User: A tryptophan sits in a strand of phosphoribosyl-AMP cyclohydrolase, amid the surface that a 68-residue minibinder is modelled to cover.

The target is: MIRPDFKKMNGLIPAIAQDAETGEILMMAYMNEEAWDKTLETGDVHYYSRSRQCLWHKGGTSGHTQTVKSIRIDCDDDTVVVLIDQIGGAACHKGYRSCFYRELKDGEVKECSPIVFDPKEVYK

The starting binder is: GNWSEDEIFEAGFTEEQKRLLYELSVPVVHFAVKLAKALGLSEEEARELKRLFSIEFAKLFKEYVKNN

A model of the two together, with the target as the first chain:
């Protein structure tokens, strides 16, 4: 079975979360081998939190979890893209759809990701 | 005014308590997956079960921290 080369990366690989429907890049974090295994076992994305030094079930306290639709592994086996459904609409802890909500263009910085866009908010 | 639901939820926790919350939340999700399989739940029902278990565990953990 294909899996990332955690040995090459000192146990941590970059993991990019991408909206499976729109293709938007939502956030980047890191996975160790255990986070990878738990992501596959549960269908919810797990990262390794370097600040907490432990596994991180993304969105577990809020319910804004990231449902795995598919995973792509890069040609060197050292980076992954996880195609997800972002439950609750916001991948960013600041409430934006994407953590990449600031854009530098033509010498100016502007916000470029909506504040929470999730059709499911309508039918709670 | 902090924006993050996680930062608001964890306010007042020690760093050790925050780490413990993260660590214990993982087996809770795994248990929900096993329960969903045992009950023959649909993919949508299983997703809701995982979400419910995660949220309710976090609430119970916070109540424990508040009372100790």
């Amino acid at each position: 079975m294909i899996r990332p080369d955690f040995k090459k990366m000192n146990g941590l690989i970059p993991a990019i979360a991408q909206d499976a429907e729109t293709g938007e890049i939502l956030m980047m974090a890191y996975m160790n081998e255990e986070a990878w295994d738990k992501t596959l076992e549960t269908g919810d994305v797990h990262y390794y939190s370097r600040s907490r030094q432990c596994l991180w079930h993304k969105g577990g306290t809020s319910g804004h979890t990231q449902t795995v639709k598919s995973i792509r592994i890069d040609c060197d086996d050292d980076t992954v893209v996880v195609l997800i459904d972002q439950i609750g609409g916001a991948a960013c802890h600041k409430g934006y759809r994407s953590c990449f909500y600031r854009e530098l263009k033509d010498g100016e910085v502007k916000e470029c990701s909506p504040i929470v866009f999730d059709p499911k908010e309508v039918y709670k | 005014g902090n924006w993050s639901e996680d930062e608001i939820f964890e306010a007042g926790f020690t760093e050790e308590q925050k780490r413990l919350l993260y660590e214990l939340s993982v087996p809770v999700v795994h248990f929900a997956v096993k329960l969903a399989k045992a009950l023959g739940l649909s993919e949508e029902e299983a997703r809701e079960l995982k979400r419910l278990f995660s949220i309710e565990f976090a609430k119970l953990f916070k109540e424990y921290v508040k009372n100790n």

How do they meet?

Reply: The binder's second helix lies along the target's strands, with its Y22 against that tryptophan, W56. Its first and third helices flank the target's G60 to G63. All structures and outcomes here are computed predictions rather than measurements. Each round is compared with the baseline, the best design so far.

User: How does binding shift, if at all, with V29Y?

Reply: It is predicted to shift downward. V29, in the binder's second helix, rests against target T42 and H57. With tyrosine there is no reliable placement of the binder, perhaps because the ring needs more room than the spot offers.

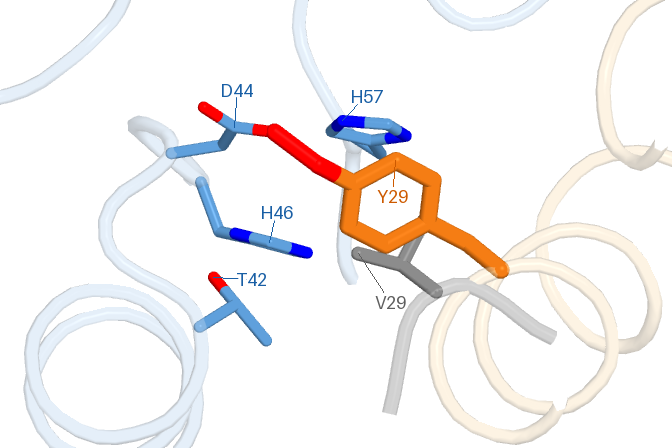
V29Y near target T42, D44, H46 and H57, with the old side chain gray, the new one orange and the target's residues blue. Only one of the repeated predictions is pictured each time, with dashes for its possible hydrogen bonds; only those that persist from model to model count as bonds in the text.

User: If we introduce H30E, should we expect the binder to improve?

Reply: Yes, improvement is expected. The histidine, also in the second helix, only grazes target K38, E41 and T42. Glutamate lies against K38 and forms a salt bridge with it, which apparently outweighs the nearby negative charge of E41. H30E joins the baseline.

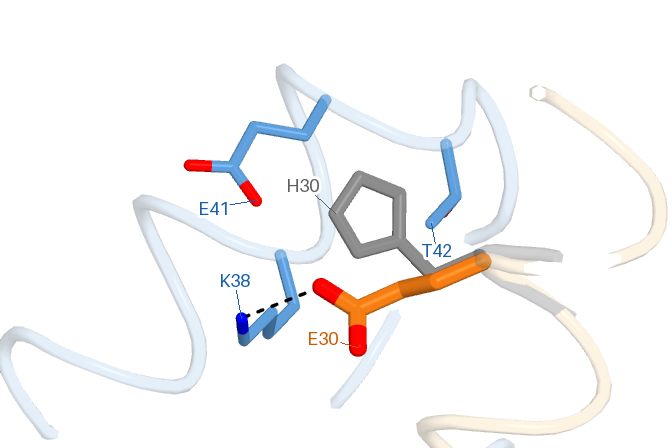
H30E with target K38, E41 and T42.

User: Tighter or looser binding after E23R?

Reply: Much looser, by prediction. E23 in the second helix just brushes target C54, and arginine finds no lasting partner. The binder shifts, and its R47 leaves target T67. The charge reversal may matter, but so faint an original contact doesn't explain the drop.

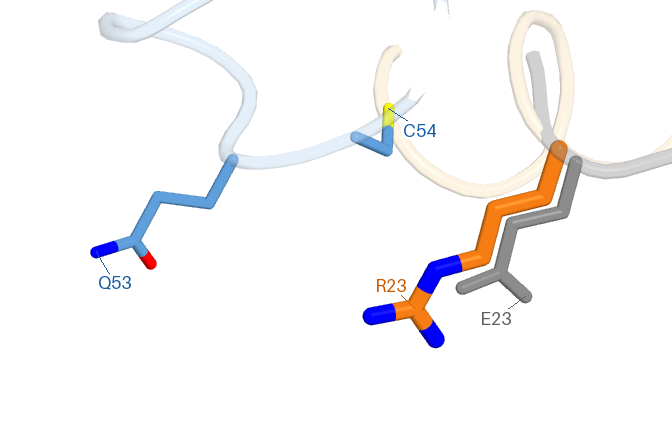
E23R with target Q53 and C54.

User: Does A58G make this a weaker binder?

Reply: Yes, it is predicted to be far weaker. The methyl of A58, in the third helix, sits against target T61, which glycine hardly reaches. New contacts appear elsewhere, including salt bridges to target R52 and D85, but binder E5 loses target S62 and Y123. Glycine probably costs both a snug fit and some helix stability.

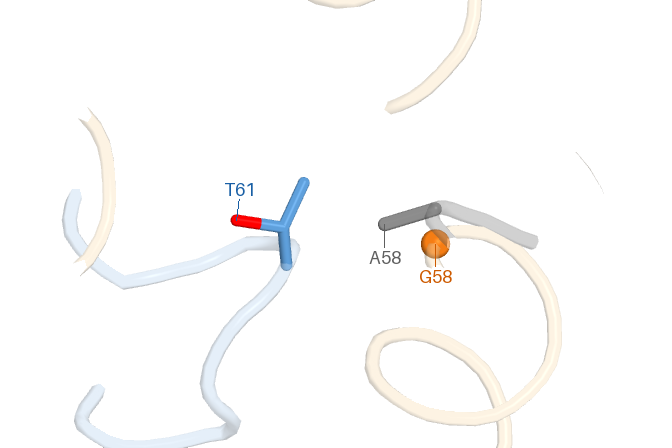
A58G beside target T61.

User: With W3S and R47Y together, does it bind more tightly or more loosely than the baseline?

Reply: Far more loosely, in the model. W3, in the binder's opening loop, leans on target H93 and makes a backbone hydrogen bond to it. R47, in the third helix, touches target T67 near the similarly charged K69. The variant has no dependable pose, and neither substitution can be blamed alone.

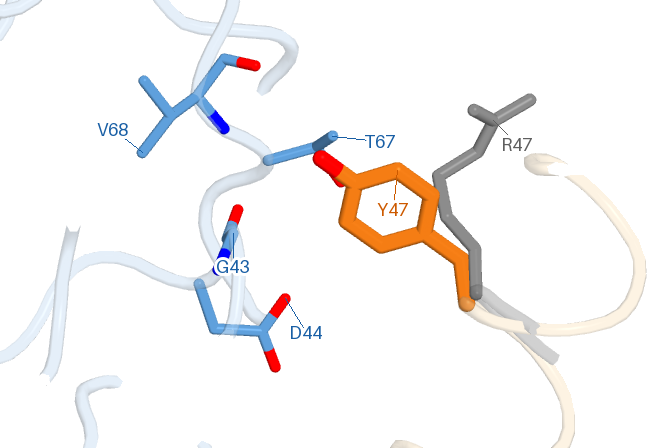
R47Y laid onto the earlier design's pose, with target G43, D44, T67 and V68.

User: Which way does binding shift, if any, with E30R?

Reply: Sharply downward, the prediction says. The baseline's E30 pairs with target K38, whereas arginine leaves the binder's position uncertain. It could in principle pair with target E41, but glutamate's lead over both histidine and arginine suggests that K38 is the charge to complement.

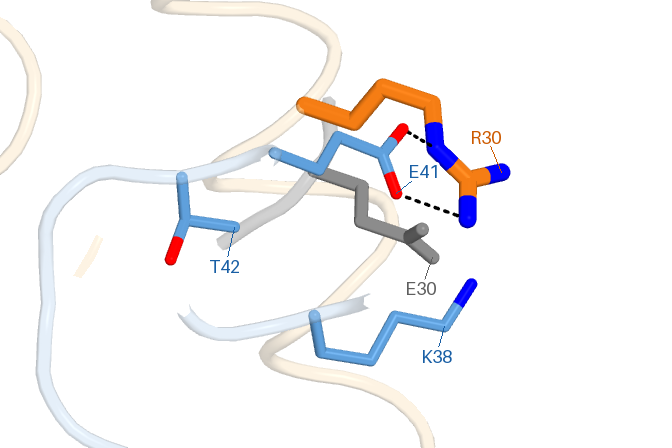
E30R with target K38, E41 and T42.

User: Should we expect improvement from V29Y on the baseline that carries E30?

Reply: No, expect a large decline. Valine's fit against target T42 and H57 again gives way to an unresolved complex. The neighboring salt bridge evidently does not help the ring fit.

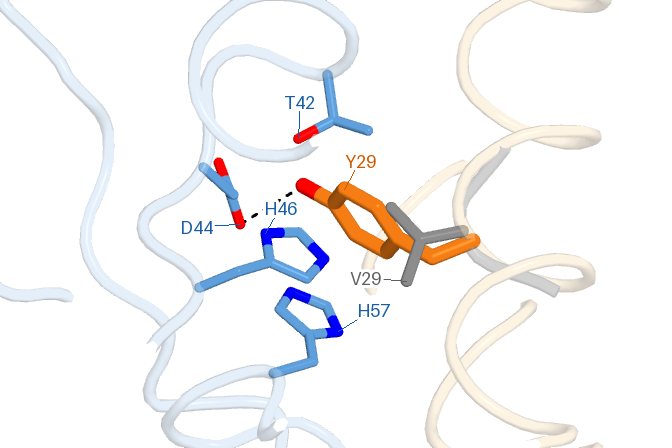
V29Y with target T42, D44, H46 and H57.

User: Tighter or looser after S54L?

Reply: Predicted binding is much looser. S54, in the third helix, lies against target G60, and the leucine variant cannot be placed reliably. Glycine has no side chain, so a helix can approach its backbone closely, probably too closely here for leucine.

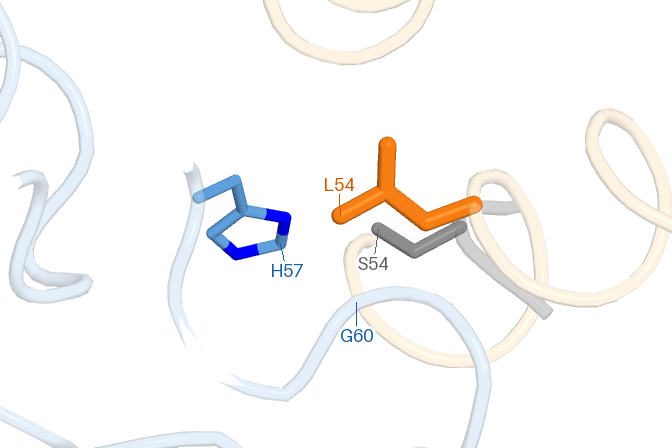
S54L laid onto the earlier design's pose, with target H57 and G60.

User: Is the binder weaker with A58L?

Reply: Yes, far weaker in the prediction. Alanine nestles against target T61, while leucine yields no trustworthy arrangement. Since glycine also fares badly, this position seems to need a side chain, but only a small one.

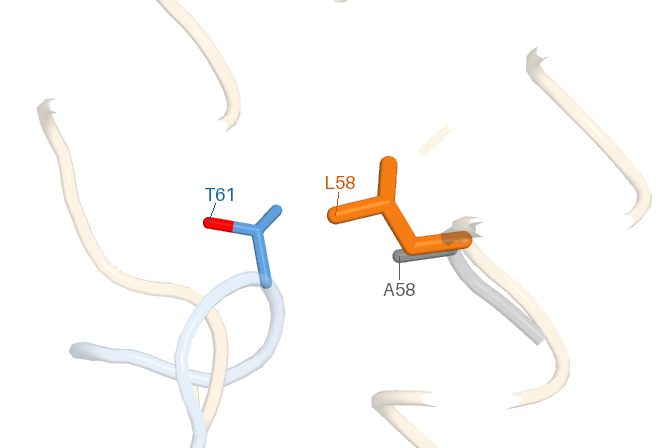
A58L laid onto the earlier design's pose, beside target T61.

User: Does the W3Y variant bind more tightly or more loosely than the baseline?

Reply: More tightly, as modelled. Tyrosine keeps tryptophan's packing and backbone hydrogen bond with target H93. Binder E5 gains contact with H93 and a backbone hydrogen bond to target Y123, while binder R47 leaves target T67 and the like charge of K69. The smaller ring may let the start of the chain settle better. W3Y is carried forward.

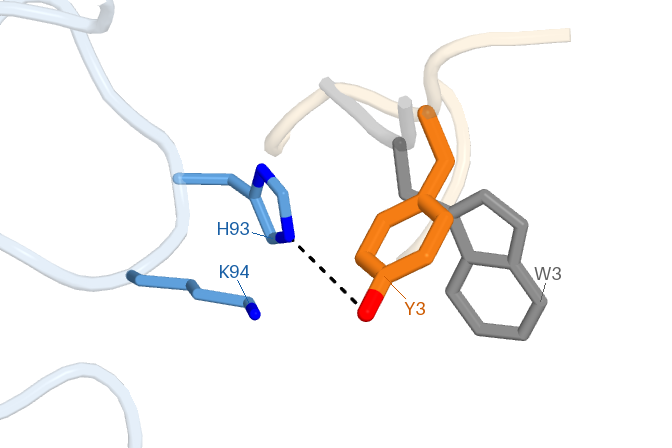
W3Y with target H93 and K94.

User: How does binding shift, if at all, with V29M?

Reply: The computed shift is steeply downward. Methionine touches target T42 and H57 just as valine does, but binder R19 loses its hydrogen bond to the backbone of target R52. The longer side chain may nudge the second helix, in keeping with tyrosine's poor showing here.

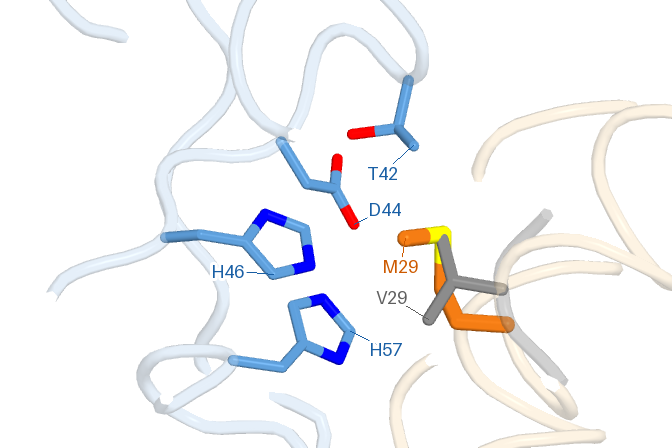
V29M with target T42, D44, H46 and H57.

User: If we introduce R19H, should the binder improve?

Reply: No, expect no meaningful change. R19, in the second helix, touches target C54 and hydrogen bonds to the backbones of R52 and Q53. Histidine keeps all but the Q53 bond, which therefore seems dispensable. The baseline retains arginine.

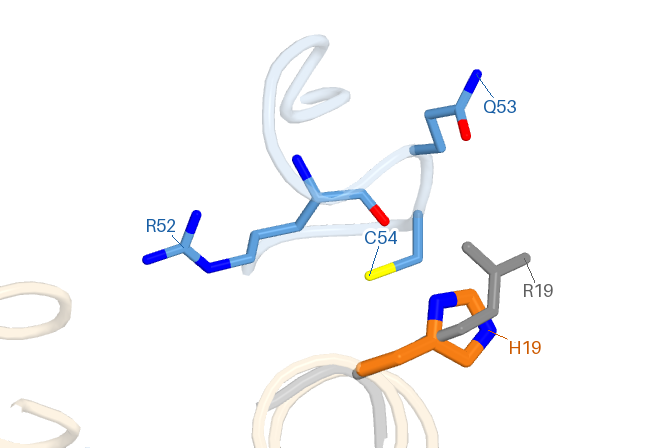
R19H with target R52, Q53 and C54.

User: Tighter or looser after F9N?

Reply: It is expected to be much looser. F9, in the first helix, sets its ring against target T61 and Y123. With asparagine no convincing pose emerges, plausibly because a small polar amide cannot replace that broad nonpolar surface.

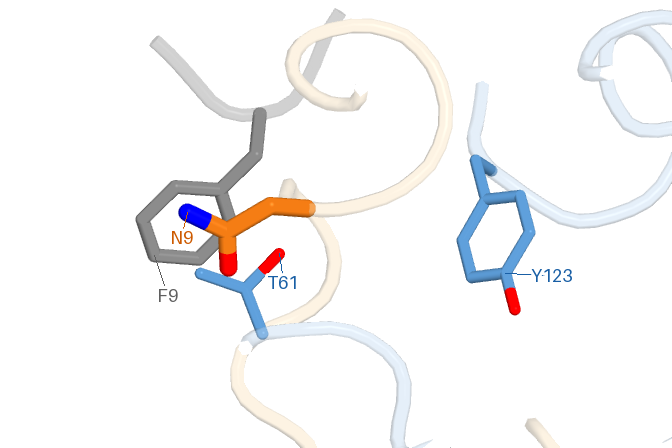
F9N with target T61 and Y123.

User: Do E5N and Y22L together make a weaker binder?

Reply: Yes, a far weaker one is predicted. E5, in the first helix, hydrogen bonds with target S62, H64 and Y123 and touches H93. Binder Y22 spreads across target S49, R52, C54 and W56. The variant's placement is uncertain. Both substitutions shorten well-connected side chains, so either or both could be responsible.

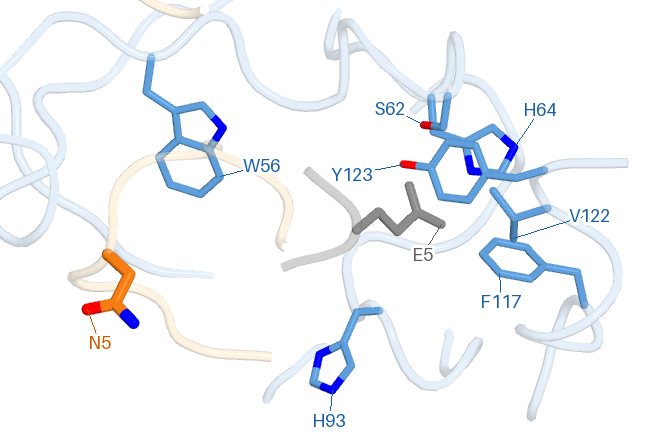
E5N laid onto the earlier design's pose, with target W56, S62, H64, H93, F117, V122 and Y123.

User: With D6T and S25Q, does it bind more tightly or more loosely than the baseline?

Reply: More tightly, according to the prediction. D6, in the first helix, hydrogen bonds to target W56 and the G59 to T61 stretch, while threonine bonds to target H93 instead. S25, in the second helix, has no steady partner, but the longer glutamine reaches target G60 and hydrogen bonds to T61.

Binder I8 also gains target P119 and K120, and binder K18 gains a backbone hydrogen bond to target R52. Binder Y3 and S4 let go of target H93 and W56, respectively. Glutamine may take over part of aspartate's role, though the credit cannot be divided. Both substitutions enter the baseline.

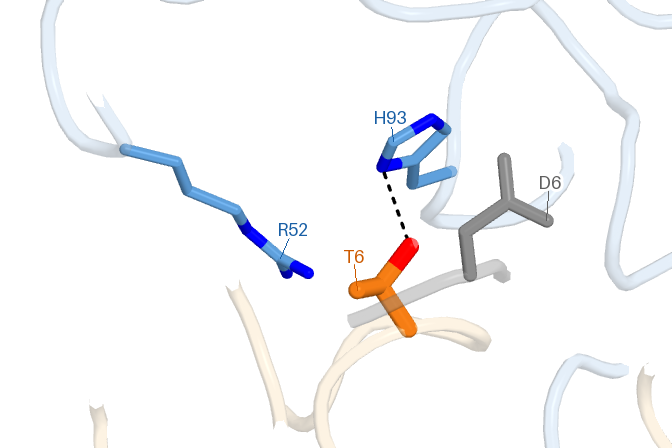
D6T with the old binder laid onto the new pose, near target R52 and H93.

User: How does binding shift, if at all, with P27E?

Reply: It is predicted to shift far downward. Neither proline nor glutamate at this second-helix position holds on to the target, and binder N2 gains a contact with target K94. The contacts don't explain the result, although proline may help shape the helix.

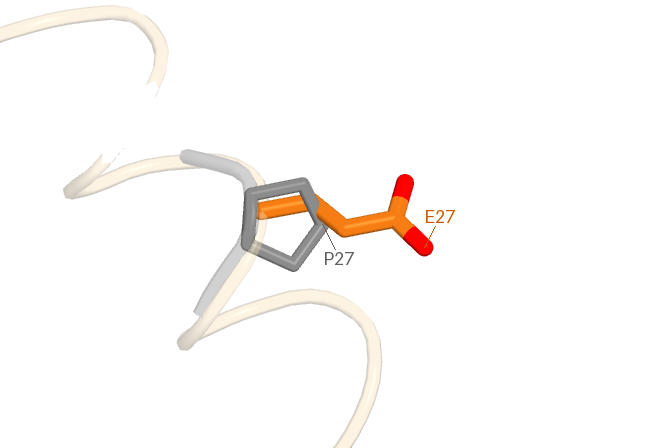
P27E, with no target residue close enough to be drawn.

User: Which design ranks highest overall?

Reply: The one carrying W3Y, D6T, S25Q and H30E. It ranks far above the start, and its interface is predicted with confidence.

Its sequence is: GNYSETEIFEAGFTEEQKRLLYELQVPVVEFAVKLAKALGLSEEEARELKRLFSIEFAKLFKEYVKNN

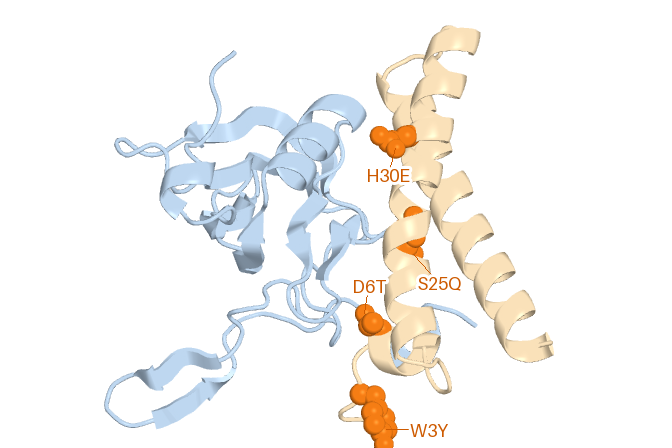
The whole final complex, with the target pale blue, the binder pale orange and the side chains that differ from the start as orange spheres.

User: What does this target want from a binder?

Reply: The predictions favor compact side chains where the helices come close: binder V29 at target H57, S54 at target G60 and A58 at target T61. They favor an acid at binder position 30 for target K38, and the aromatic F9 against target T61 and Y123. Tyrosine beats tryptophan at position 3, though its contact with target H93 does not persist. The polar T6 and Q25 are favored as a pair, bonding to target H93 and T61. Binder E5 and Y22 make broad contacts that look worth keeping, but they are only changed together.

The predictions disfavor extra bulk at binder positions 29, 54 and 58, glycine at 58, arginine at 23 or 30, and asparagine at 9. They also disfavor trading P27 for glutamate, even though that proline has no steady contact with the target.